Scientist: A tyrosine stands out on an exposed strand of this target, an acyl-CoA thioesterase from Cystobacterineae, with a designed minibinder lying alongside.

Target: MGSPTPHALEVSSAVRTRVTFSETDAVGAVHHRCAVVWFERAREAYFRERGVGVASYAARGLYLAVRELTVRYDSFVSYDDELEIRVALTHLGRVALELSYRVDDLTTGALALRGTTTMVAVEARPPSPVPVLGRIRFDRQPFVPLVIPRAALWGED

Starting binder: MRVEAEDGTLVIRDDEGRQVGTAEVERLSPNRVRVRVRADDARYDAEMLLAFVRNYVEAVFRQ

The predicted pose of the binder on its target:
């Protein structure tokens, strides 16, 4: 599995974390659900680094809801491995966006996971059952040059 | 919440029988698995729905 392209590295964000004991099962394998938490940490860093403070948009009732999640589990990770979770914008539409993720195990050198979240803007505060899709405008223009294909992040041909 | 397998797709329904999402769990190779979850109802997002199919995902890993 290849590395992200140089451009993907420039327009993405990454966070590092270390696999904790509570993230592993009785035989030392990492629980599949950890991907959601790892993706969330990277996603928050992505927006924070680009001046989109979550708290300021939440005060205006704007949230991003995940409409579709994909996770590909490529290899196991172990307790105390150091991981790098990298995230990039891979689709930017009028009402939805896609973030894509890769998780590299820096301890073993393996690609551990890949994934995507397809997200839509919603107006109502959680747990409201009635989101207002596509109604809240945010400035998309700074994000247009950041869009890359998934293959550039995942190191695929 | 109730999960039913229908022709290779997991259908997630609320307590009133309404479909709120779907999931697909696919073994790509002996050590690699792909999971897709889609939300079909505004009350739930796909990350929330993943919790309800956990046992199916874990079962595929054990195969």
């Amino acid at each position: 599995m290849g590395s992200p392209t140089p451009h993907a590295l420039e327009v993405s964000s990454a966070v590092r974390t270390r696999v904790t004991f509570s993230e592993t099962d009785a035989v030392g394998a990492v629980h599949h659900r950890c991907a959601v938490v790892w993706f969330e940490r990277a996603r928050e860093a992505y927006f924070r680094e680009r001046g989109v403070g979550v708290a300021s948009y939440a005060a205006r009732g704007l949230y991003l809801a995940v409409r579709e999640l994909t996770v590909r589990y490529d290899s196991f990770v172990s307790y105390d491995d150091e991981l790098e979770i990298r995230v990039a914008l891979t689709h930017l539409g009028r009402v939805a966006l896609e973030l894509s993720y890769r998780v590299d195990d820096l301890t073993t050198g393996a690609l551990a996971l890949r994934g995507t979240t397809t997200m839509v803007a919603v107006e109502a505060r959680p747990p409201s059952p009635v989101p207002v899709l596509g109604r809240i405008r945010f400035d998309r223009q700074p994000f247009v040059p950041l869009v890359i294909p998934r293959a550039a992040l995942w190191g695929e041909d | 919440m109730r999960v039913e397998a229908e022709d290779g797709t997991l259908v997630i329904r609320d307590d009133e029988g309404r479909q709120v999402g779907t999931a697909e769990v696919e073994r790509l190779s002996p050590n690699r698995v792909r999971v897709r979850v889609r939300a079909d109802d505004a009350r739930y997002d796909a990350e929330m729905l993943l919790a309800f199919v956990r046992n199916y995902v874990e079962a595929v890993f054990r195969q």

Colleague: That is the target's Y73. The binder's fourth strand pairs with target residues R67 to Y73, and its helix covers the neighbouring surface. Every structure and outcome here is computed, not measured.

Scientist: The first trial makes R36E and E47D. Binder R36 forms a salt bridge with target E68, and binder E47 with target R43. What happens?

Colleague: A predicted loss. E36 faces a like charge, and the shorter D47 still touches target V36 and V66 but drops its salt bridge. Either could be responsible.

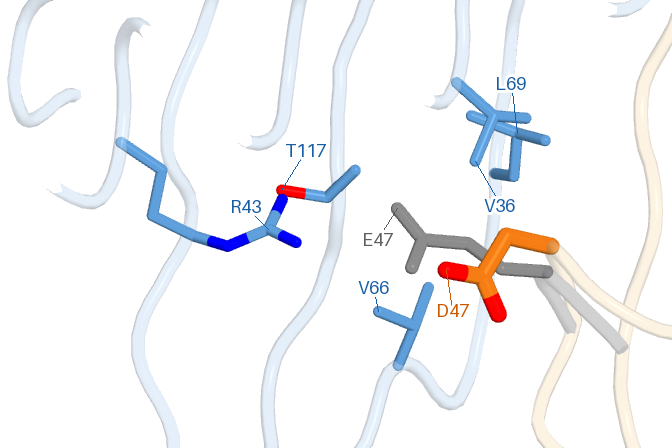
E47D near target V36, R43 and V66, with the old side chain gray, the new one orange and target residues blue. Only one of the repeated predictions is pictured each time, with dashes for its possible hydrogen bonds; the text counts only contacts that most of the models share.

Scientist: Next come D45N, E47K and E58F. The old residues touch target V66, R43 and H32, respectively.

Colleague: The predicted loss is large. N45 keeps its contact, and F58 shifts to target V27 and A29. K47 pairs with target E40 but brings positive charge near R43, a plausible cost.

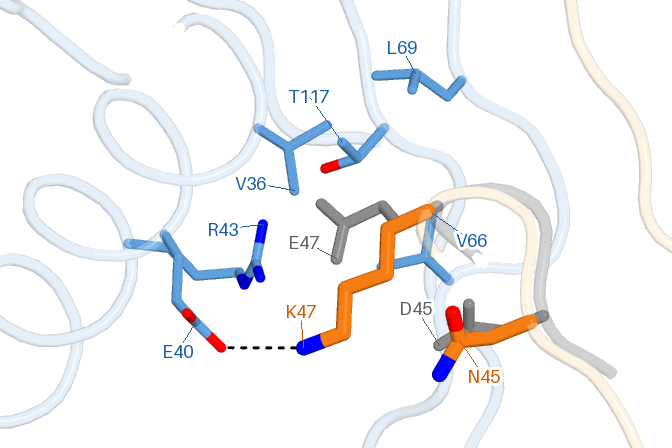
E47K and D45N with target V36, E40, R43 and V66.

Scientist: What about R36I and V57P? R36 lies against target E68 and T70, and V57 against H32.

Colleague: No real change is predicted. Both replacements keep those neighbours, and binder R38 takes over the salt bridge to E68, perhaps compensating.

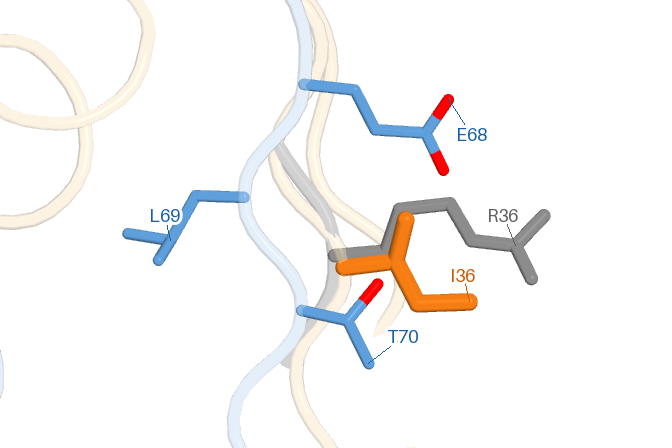
R36I beside target E68 and T70.

Scientist: And A39S with F61M? A39 pairs with the backbone of target R67, while F61 rests on Y73 and F76.

Colleague: The prediction stays level. Serine preserves the pairing, and M61 keeps Y73 while leaving F76, apparently a tolerable sacrifice.

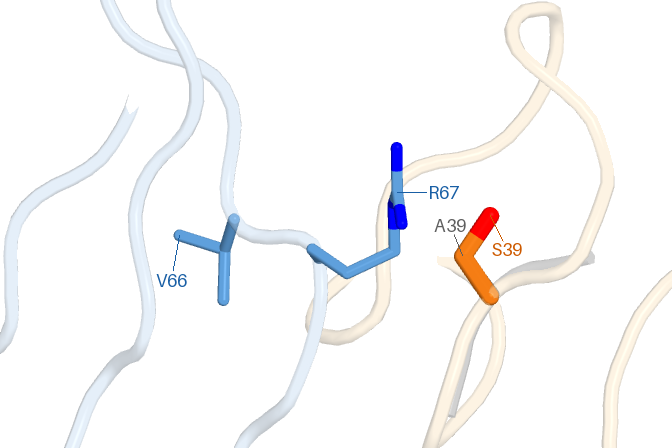
A39S next to target V66 and R67.

Scientist: Now R32D, A39Q and Y44E. R32 bridges to target D74, and the other two make backbone hydrogen bonds to R67.

Colleague: Together they bring a large predicted loss. D32 pairs with target R72 but sits near the negative D74, and E44 has no lasting contact. Q39 keeps its pairing and adds a hydrogen bond to V66, so the other two are likelier culprits.

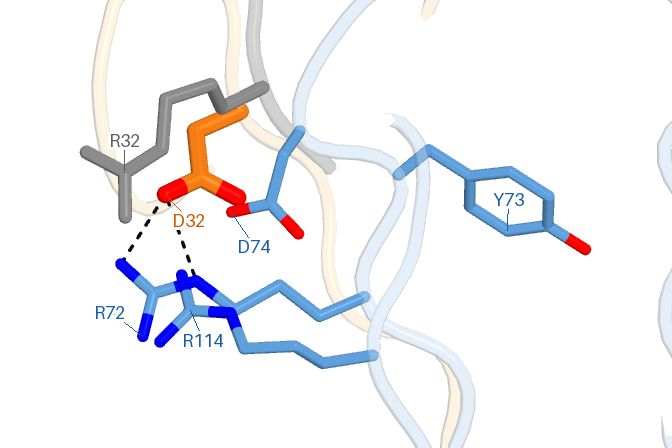
R32D among target R72, D74 and R114.

Scientist: How do V37T and R38Y fare? V37 pairs with target L69, and R38 only grazes R67 and E68.

Colleague: It is a predicted draw. T37 retains the backbone bond, which needs no particular side chain, and Y38 settles against R67 and E68 without evident benefit.

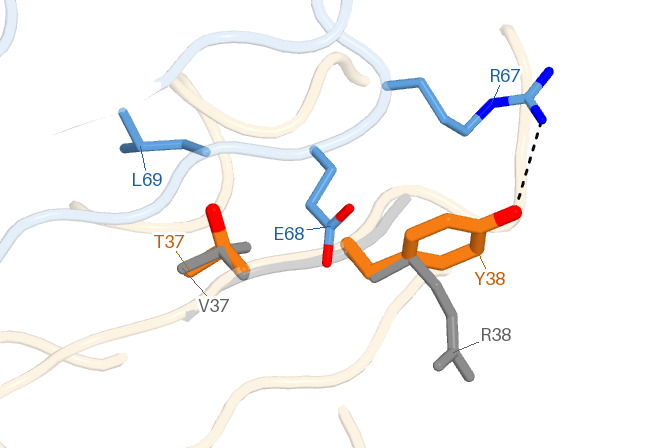
V37T and R38Y along target R67, E68 and L69.

Scientist: Then R38H and F61R, replacing that lightly engaged arginine and the ring on target Y73 and F76?

Colleague: Essentially unchanged in the predictions. H38 contacts R67 and E68. R61 lies against both rings and hydrogen-bonds to the backbone of S75, so arginine's long, flat-tipped chain seems an adequate stand-in.

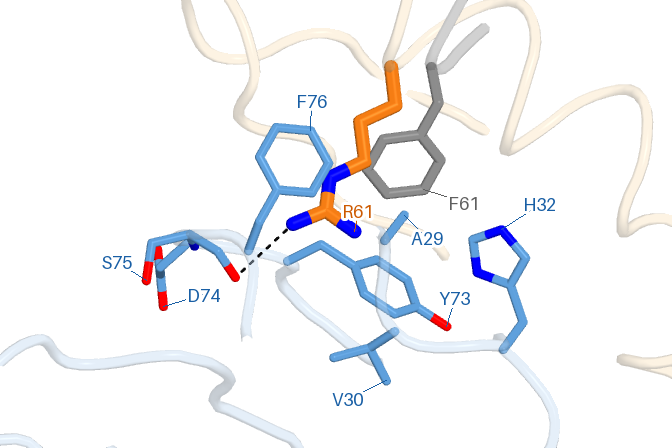
F61R with target Y73, S75 and F76.

Scientist: Suppose F61R comes with V37I and R54W. V37 pairs with target L69, and R54 touches H32, close to the positive R33.

Colleague: That gives a predicted gain, and all three enter the incumbent. I37 keeps the pairing and R61 both rings. W54 spans target H32 and Y73, plausibly adding aromatic packing while removing repulsion, though no trial isolates it.

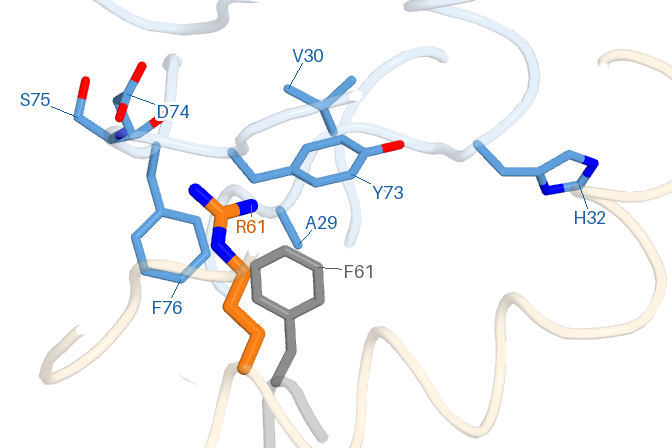
F61R near target H32, Y73 and F76.

Scientist: On that incumbent, what of R36E, A39F and R62M? The old residues engage target E68, R67 and D25, respectively.

Colleague: A large predicted loss, with no reliable bound arrangement from which to read contacts. Removing two salt-bridging arginines or crowding the strand with phenylalanine might explain it.

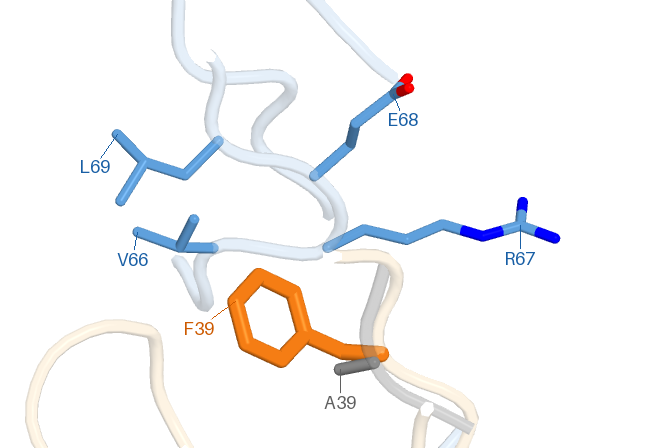
A39F by target V66, R67 and E68.

Scientist: Take R34M, A46M and E47P. R34 touches target R72, A46 bonds to the backbone of V66, and E47 bridges to R43.

Colleague: This predicted loss is large too. M34 touches T70 and R72, but M46 loses the backbone bond and P47 the salt bridge. Extra bulk and a proline may unsettle the start of the binder's helix.

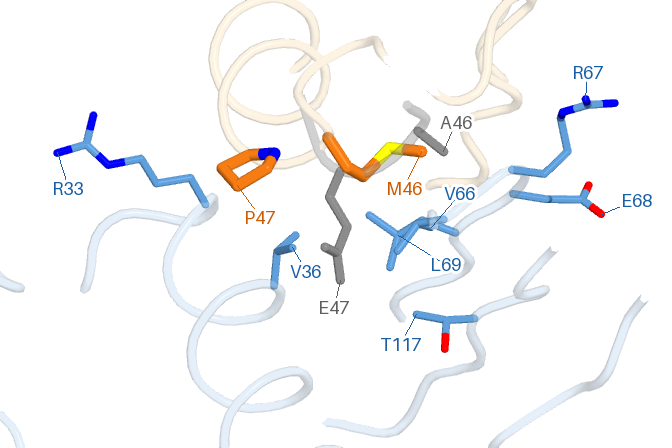
A46M and E47P facing target V36, V66 and L69.

Scientist: And R32M with R62T, where the arginines pair with target D74 and D25?

Colleague: The result is a predicted loss. M32 still touches D74, while T62 merely brushes target V27. Both salt bridges vanish, the likely cause, though their shares are unknown.

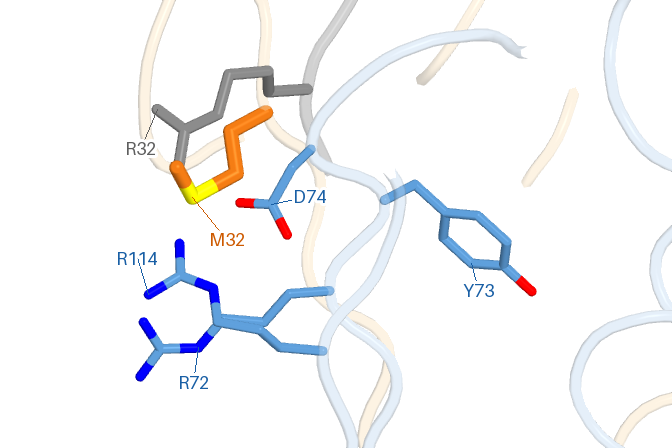
R32M near target R72 and D74.

Scientist: What follows from E47L and R61K? E47 meets target V36, V66 and R43, and R61 covers Y73 and F76.

Colleague: A large loss is predicted. L47 touches V36, V66 and L69 but cannot form the salt bridge. K61 hardly reaches Y73 and leaves F76, perhaps because lysine lacks arginine's flat end.

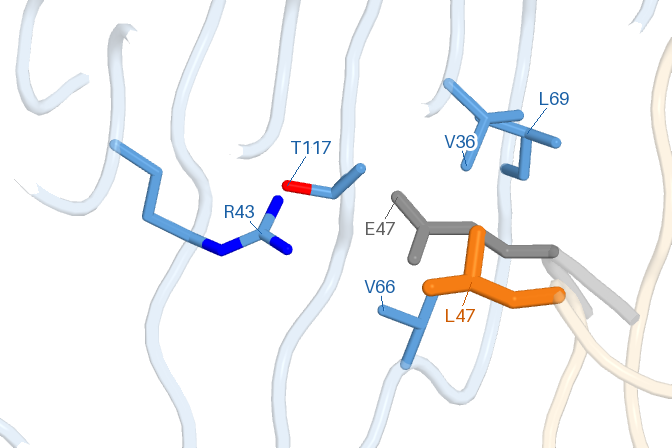
E47L with target V36, R43, V66 and L69.

Scientist: Consider R34E and M48D. R34 sits against target R72, and M48 has no persistent target contact.

Colleague: A predicted gain, so both join the incumbent. E34 touches T70 and forms a salt bridge with R72. Turning repulsion into attraction is the likely reason, although D48, still away from the target, could help indirectly.

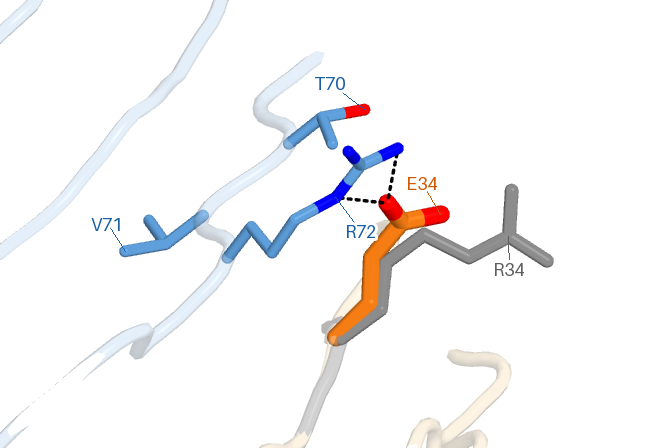
R34E opposite target T70 and R72.

Scientist: Next, R36V, A42F and E58D. R36 now touches target T70, A42 touches L133, and E58 is near D25.

Colleague: Neither gain nor loss is predicted. Binder V36 meets E68 and T70, and D58 remains near a like charge. F42 spreads over target R67, V120, V122, P131 and L133, so the added contacts don't explain the flat result.

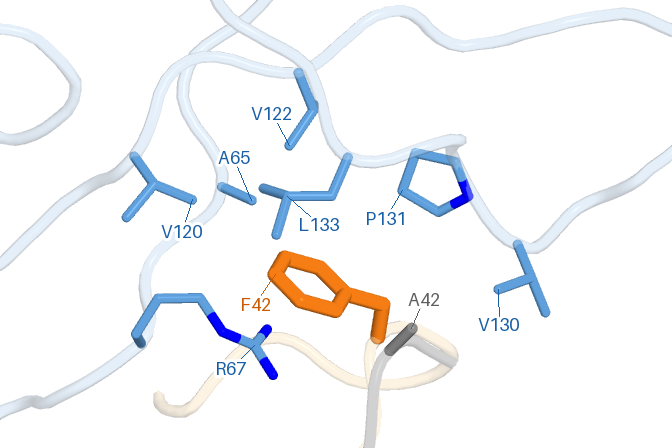
A42F among target R67, V120, V122, P131 and L133.

Scientist: How about E34L, D45Y and A46V? E34 bridges to target R72, while D45 and A46 both hydrogen-bond to the backbone of V66.

Colleague: They produce a large predicted loss. V46 keeps its bond, but L34 gives up the salt bridge and Y45 touches only A65. Those missing polar links probably contribute.

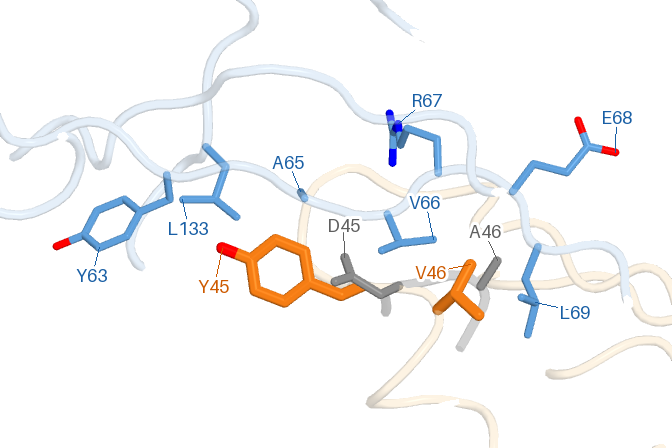
A46V and D45Y around target A65, V66 and L69.

Scientist: And R38K with R43D? Binder R38 touches target E68, and binder R43 only skims V130.

Colleague: The prediction holds steady. K38 keeps the contact and the charge, while D43 makes no stable contact, suggesting that position contributes little.

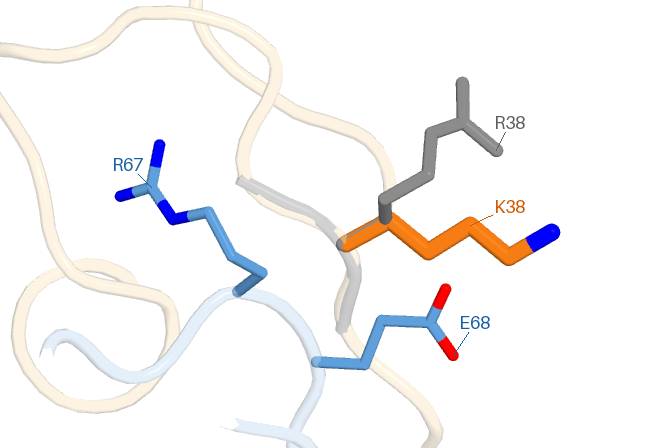
R38K beside target R67 and E68.

Scientist: Which design is best overall?

Colleague: The incumbent carrying R34E, V37I, M48D, R54W and F61R, a large predicted gain over the start, with a confidently modelled interface.

Final binder: MRVEAEDGTLVIRDDEGRQVGTAEVERLSPNRVEVRIRADDARYDAEDLLAFVWNYVEAVRRQ

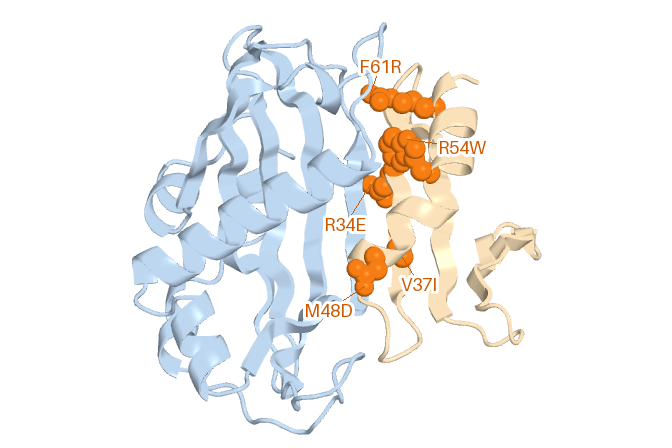
The final complex, with the target pale blue, the binder pale orange and side chains that differ from the start as orange spheres.

Scientist: So what does this target want?

Colleague: The predictions favor a strand whose positions 33, 35, 37 and 39 pair with target Y73, V71, L69 and R67. They favor matched charges: binder R32 for target D74, E34 for R72, and E47 for R43. At the start of the helix, they favor D45 and a small residue at 46 against target V66. Farther along, they favor broad, flat side chains, with W54 on target H32 and Y73, and R61 on Y73 and F76.

Binder positions 38 and 43 look permissive, and 36 accepts branched hydrophobic residues. Avoid glutamate at 36, lysine at 61, and replacing R32, E47 or R62. Each accompanies predicted losses, though always alongside other substitutions, so individual blame remains an inference.